Client: The target is a HEAT repeat domain-containing protein from Methanocorpusculum.

Target sequence: MDIAPLLSRLTDADLKLRHEAVEQLATLARNDPDPVVPEIIAALKEADLNVRWYLGRALIRIGPSAIPFLVAASEEETDMAVQKYYGAVFAAFGEESIPTLVGMFASENPTTRGMAAAALEKIGEPSLPSLLKAAKSPNGTVKLCAVLTLAKFQIYDY

Starting minibinder: VKEYVELFRKLMKMTKEEFDAYYDKVLTSGAPKEIFNVAHMARFDRSVRLGTDDADRFFNSLGQ

In silico complex, binder last:
Amino acid sequence: MDIAPLLSRLTDADLKLRHEAVEQLATLARNDPDPVVPEIIAALKEADLNVRWYLGRALIRIGPSAIPFLVAASEEETDMAVQKYYGAVFAAFGEESIPTLVGMFASENPTTRGMAAAALEKIGEPSLPSLLKAAKSPNGTVKLCAVLTLAKFQIYDY
Amino acid sequence: VKEYVELFRKLMKMTKEEFDAYYDKVLTSGAPKEIFNVAHMARFDRSVRLGTDDADRFFNSLGQ
């Protein structure tokens, strides 16, 4: 199904129709992720605030299968506001995102690294074992990102 | 490593004006890679922590 009709329903005056469109977008994307997930992400980047909110919700509803697409999108994204939406989605996936987020500390995009740190902090204590391991990384960027993220949990022993 | 944590904590306590001036200096002075990374991490974290734009409200509203 073409997602344009579903996108247009995200501005419907009826809240119920907006929520139904979110669920239908997520279902369509789960069934056919390769074309649909990137299209949802592209729409999120171009959308106004109300539509963007619902597209963020749609990505969360898709589930962890969206992770590889969000990684690719984040690597190219320099807008902190858009990256915060990506971070929120990663955080909503919880522990399933942790290996990916720690891996993103190696990104050459500093906004991606910042997003990963914020998402790991939002996930909370489940992130700590992976952060402690990353704090001993031979990669200086990964090590520094992990140490700074741990400082936000007020953990002093590295 | 601990010196970078101390810098990060200092940057998070700055006013907006102090931080913006510091960040501009880091970008224009050829600061070491580590200093740039600390400053940029602080910039992102300050943006999230202020909670004033739509993305911050979305990020902070999860679980409602």
């Amino acid at each position: 199904m073409d997602i344009a009709p579903l996108l247009s329903r995200l501005t419907d005056a009826d809240l119920k129709l907006r929520h139904e469109a979110v669920e239908q977008l997520a279902t369509l994307a789960r069934n056919d992720p390769d074309p649909v997930v990137p299209e949802i992400i592209a729409a999120l980047k171009e959308a106004d605030l109300n539509v963007r909110w619902y597209l963020g919700r749609a990505l969360i509803r898709i589930g962890p299968s969206a992770i590889p697409f969000l990684v690719a999108a984040s690597e190219e994204e320099t807008d902190m506001a858009v990256q915060k939406y990506y971070g929120a989605v990663f955080a909503a996936f919880g522990e399933e995102s942790i290996p990916t987020l720690v891996g993103m500390f190696a990104s050459e995009n500093p906004t991606t690294r910042g997003m990963a740190a914020a998402a790991l902090e939002k996930i909370g204590e489940p992130s700590l074992p992976s952060l402690l391991k990353a704090a001993k990384s031979p990669n200086g960027t990964v090590k520094l990102c992990a140490v700074l993220t741990l400082a936000k949990f007020q953990i002093y022993d590295y | 490593v601990k010196e970078y944590v101390e810098l990060f904590r200092k940057l998070m306590k700055m006013t907006k004006e102090e931080f913006d001036a510091y960040y501009d200096k880091v970008l224009t002075s050829g600061a070491p890679k580590e200093i740039f990374n600390v400053a940029h991490m602080a910039r992102f974290d300050r943006s999230v922590r202020l909670g004033t734009d739509d993305a911050d409200r979305f990020f902070n509203s999860l679980g409602q």

Consultant: All structures here, and all verdicts on whether binding rises, falls or holds, are computed rather than measured.

Client: In the first round, what are the binder substitutions R9L, H40D and D56T likely to do to binding?

Consultant: Likely diminish it greatly, so the starting design remains the current lead. There, H40 rests against target P110 and T111, D56 forms a salt bridge with target K84, and R9 has no lasting contact. The variant cannot be placed reliably on the target, so its contacts are unknown, and no single substitution can be blamed.

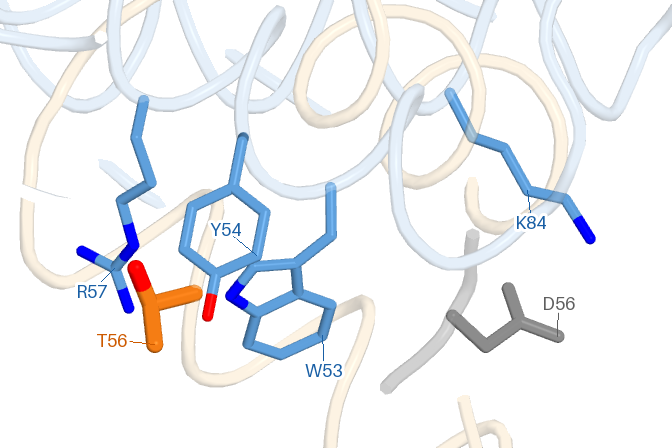
D56T, overlaid on the earlier pose near target W53, Y54, R57 and K84, with the old side chain gray, the new one orange and target residues blue. Each close-up shows one of several predicted models, with close polar atoms joined by dashes; the text follows the consensus of the predictions, so the two can differ.

Client: Is the V48W variant predicted to bind less well than the current lead?

Consultant: Yes, weaker binding is predicted. Tryptophan keeps valine's contact with target K84 and reaches target A118, but binder F59 loses its own contact with A118. The bulky ring may disturb the packing nearby.

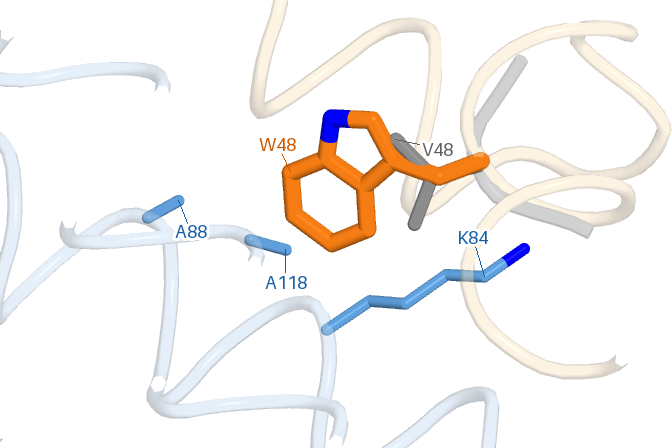
V48W with target K84, A88 and A118.

Client: How does L62F stack up against the current lead on binding?

Consultant: Roughly level in the prediction, so leucine stays. Phenylalanine gives up target A88 for I60 and A92, and its backbone hydrogen-bonds to target K122. The exchange appears to be an even one.

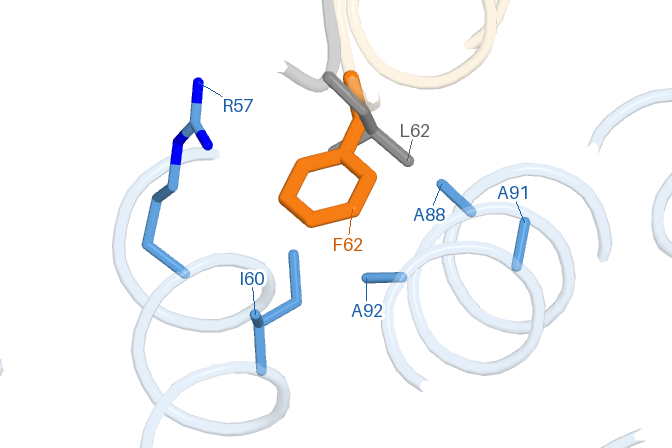
L62F with target R57, I60, A88, A91 and A92.

Client: What's Y4A likely to do to binding?

Consultant: Likely nothing, and it is not kept. Tyrosine lies against target L144, while alanine only grazes L144 and L148, suggesting that the ring contributes little.

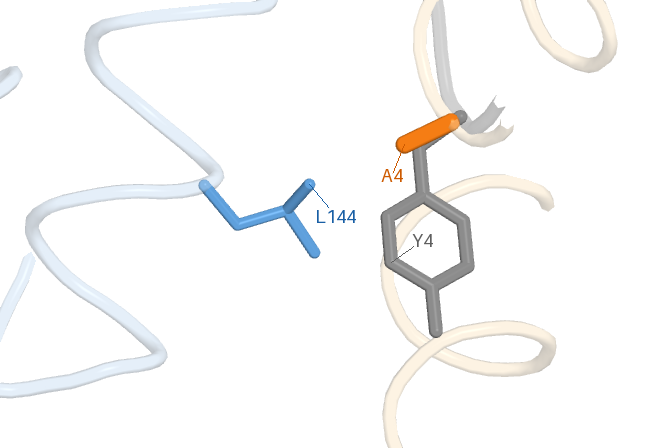
Y4A with target L144.

Client: Is weaker binding expected from F44Q?

Consultant: Yes, that is the prediction. F44, in the binder's third helix, spans target M80, Q83, K84, T111, G114, M115 and A118. Glutamine retains only M80 and G114, with a hydrogen bond to the G114 backbone. That bond apparently cannot replace a flat hydrophobic ring covering so broad a patch.

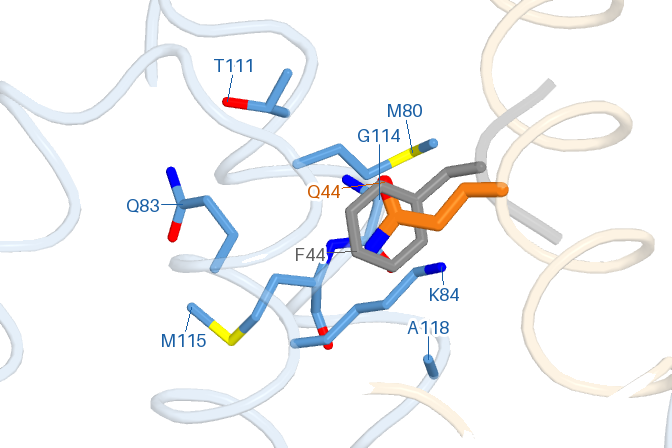
F44Q with target M80, Q83, K84, T111, G114, M115 and A118.

Client: How does S61F compare with the current lead?

Consultant: About level on predicted binding, so serine stays. Serine has no stable partner on the target, whereas phenylalanine meets target W53. Meanwhile binder F58 loses touch with target R57, which may offset the gain.

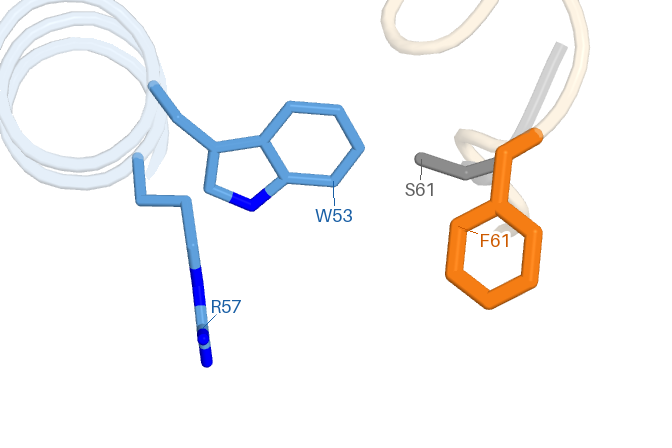
S61F with target W53 and R57.

Client: What are F44T, D45Q and F58Y together likely to do?

Consultant: Likely diminish binding greatly. Threonine reaches only target M80 and G114. Q45 replaces a salt bridge to target K152 with hydrogen bonds to that lysine and the target G114 backbone. Y58 makes no lasting contact, where phenylalanine meets target W53, G56, R57, Y85 and A88. The binder also shifts on the target. Losing both aromatic footholds is a plausible cause, but this round cannot apportion the damage.

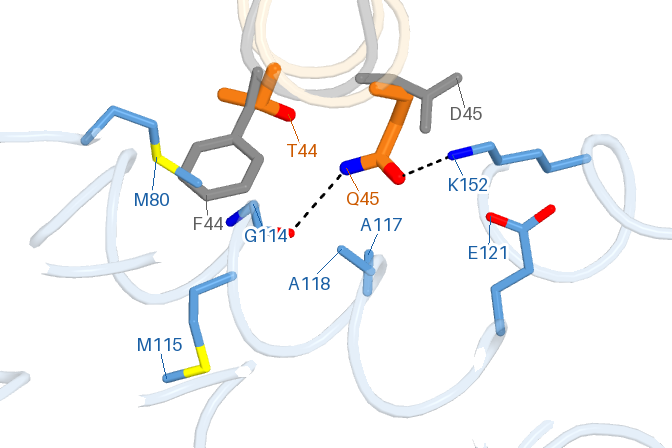
F44T and D45Q with target M80, G114, M115, E121 and K152.

Client: Is the H40V variant expected to bind less well than the current lead?

Consultant: Yes, weaker binding is expected. Valine keeps target P110 but loses T111, and binder F44 loses T111 too. The shorter, branched side chain seems to cover this spot less well than histidine.

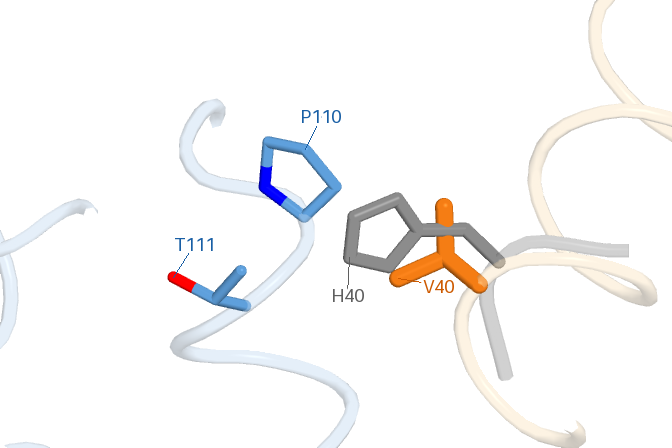
H40V with target P110 and T111.

Client: How does F59Y stack up?

Consultant: Roughly level as modelled, so phenylalanine stays. Both rings touch target G87, A88 and K122, and tyrosine trades packing against target A118 for a hydrogen bond to its backbone. The site seems to accept a hydroxyl without rewarding it.

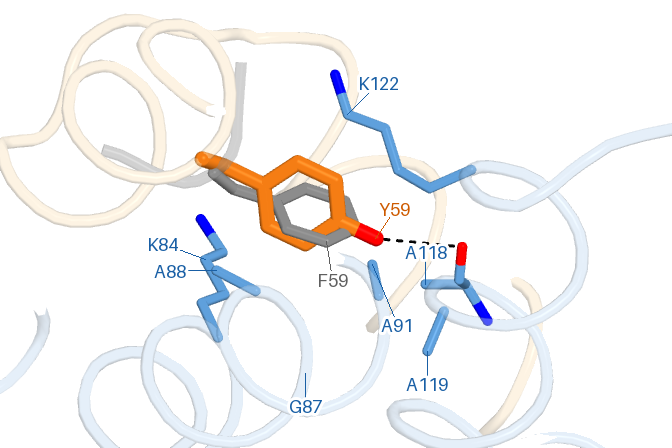
F59Y with target G87, A88, A118 and K122.

Client: What's F44L likely to do to binding?

Consultant: Likely diminish it. Like glutamine and threonine, leucine holds on to just target M80 and G114. Being hydrophobic appears insufficient here, and the ring's size and shape probably matter.

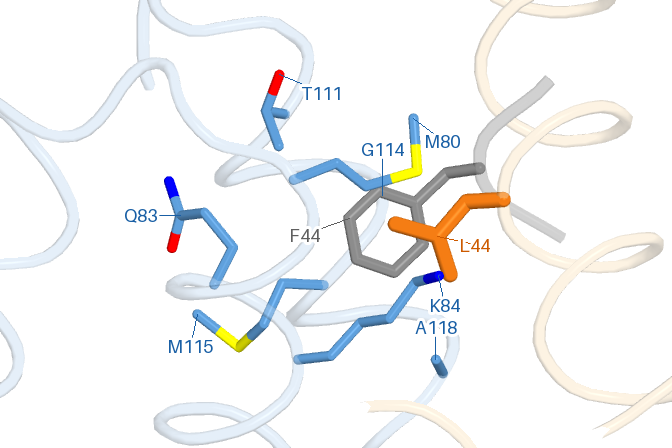
F44L with target M80, Q83, K84, T111, G114, M115 and A118.

Client: Would one anticipate a loss from Y4F?

Consultant: No, comparable binding is predicted, and the starting design is still the current lead. Either ring sits against target L144. Together with the alanine result, this suggests a tolerant position.

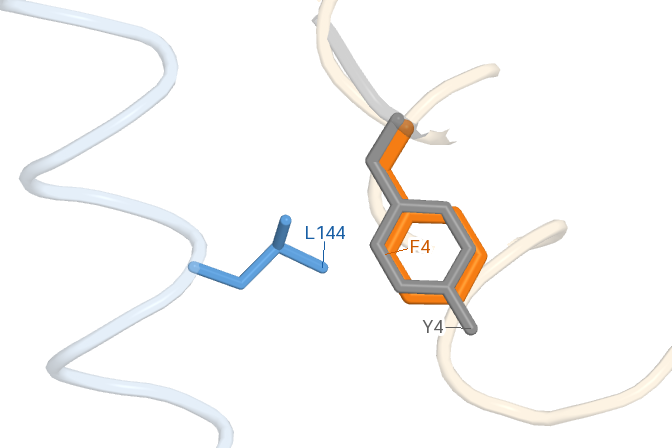
Y4F with target L144.

Client: How does V1M stack up against the current lead?

Consultant: Ahead of it on predicted binding, so it is carried forward. At the binder's N-terminus, valine touches only target V147, while methionine also reaches K143 and L144. Its longer, flexible side chain probably covers more of that target helix. Binder V5 also switches from target A151 to Y156.

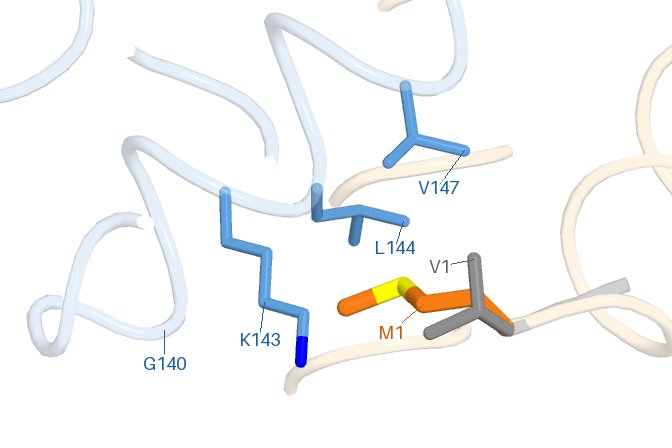
V1M with target G140, K143, L144 and V147.

Client: What's D54P likely to do on top of that?

Consultant: Likely enhance binding, and it joins the current lead. Aspartate touches target L49 and hydrogen-bonds to target Y85, whereas proline keeps only L49. Binder R57 gains target W53 and binder L62 gains target K122, but binder D53 loses its salt bridge to target K84. These mixed changes don't clearly explain the gain. Position 54 begins the binder's fourth helix, where a rigid proline may steady the backbone.

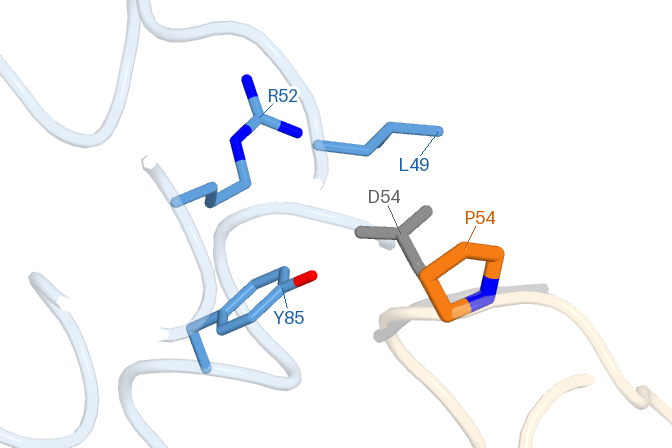
D54P with target L49, R52 and Y85.

Client: Is weaker binding expected with F44M, A55N and F58M together?

Consultant: Yes, weaker binding is predicted, so none is kept. M44 covers much of phenylalanine's patch but misses target Q83 and A118. N55 leaves target K84 and Y85, touching L49 and hydrogen-bonding to R52 instead. M58 retains target W53 and Y85 but loses G56, I60 and A88. Thinner packing may be responsible, though the individual effects cannot be separated.

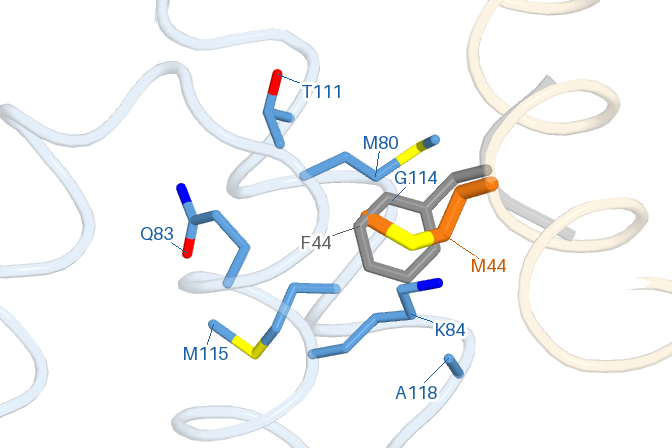
F44M with target M80, Q83, K84, T111, G114, M115 and A118.

Client: How does a variant with R9L, N37L and D56S compare with the current lead?

Consultant: Ahead of it in the prediction, and all three are carried forward. L37 exchanges asparagine's hydrogen bond to target R113 for packing against target T141, L144 and C145, a largely nonpolar patch that should suit leucine. L9 stays against target Y156 without arginine's hydrogen bond. S56 hydrogen-bonds to target K84 in place of a salt bridge, and binder D53 regains its bridge to that lysine. Any of the three could contribute.

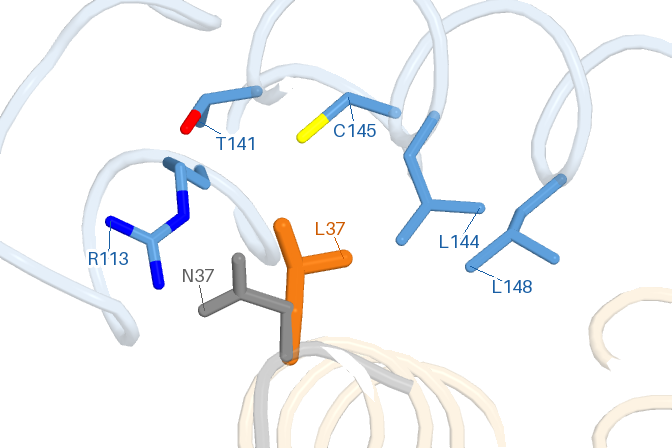
N37L with target R113, T141, L144, C145 and L148.

Client: What's L37Y likely to do to binding?

Consultant: Likely nothing, so leucine stays. Tyrosine keeps target T141 and L144, adds a hydrogen bond to T141, and swaps target C145 for R113. Either side chain seems able to cover this patch.

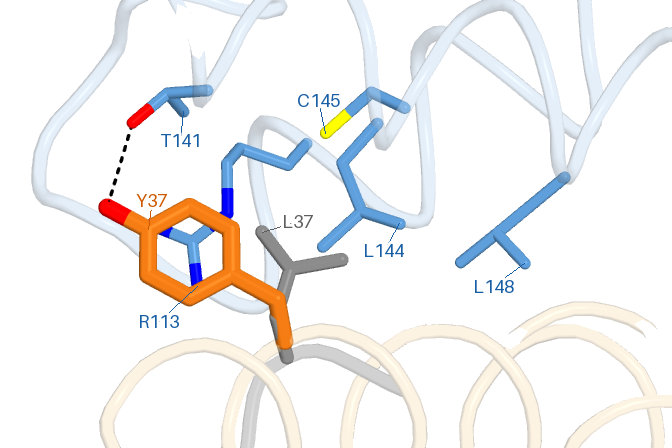
L37Y with target R113, T141, L144, C145 and L148.

Client: Which design comes out best overall?

Consultant: The one carrying V1M, R9L, N37L, D54P and D56S. It is predicted to bind far better than the start, and its interface is modelled with confidence.

Its sequence: MKEYVELFLKLMKMTKEEFDAYYDKVLTSGAPKEIFLVAHMARFDRSVRLGTDPASRFFNSLGQ

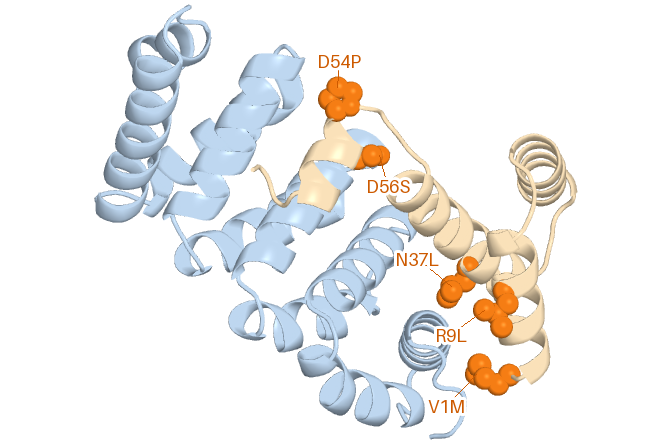
The whole final complex, with the target pale blue, the binder pale orange and side chains that differ from the start as orange spheres.

Client: What does this target want from a binder?

Consultant: The predictions favor a hydrophobic face built on the binder's third and fourth helices. The best-supported anchor is F44, spread across the target surface around M80, K84, G114 and M115. Binder F58 lies by target W53 and Y85, though it is only ever changed alongside other residues. Position 59 takes phenylalanine or tyrosine, and histidine is preferred to valine at 40. Binder F8 and M41 both meet target L148, but their importance is untested.

Around that core, the predictions favor methionine at 1 and proline at 54. Leucines at 9 and 37 with serine at 56 are favored as a set, with tyrosine comparable at 37. The best design also gives the target's lysines polar partners: binder S47, D53 and S56 for K84, and binder D45 for K152.

The predictions argue against trading the ring at 44 for a smaller or polar side chain, and against tryptophan at 48. Position 4 is tolerant, and extra rings at 61 or 62 bring new contacts with no expected gain in binding.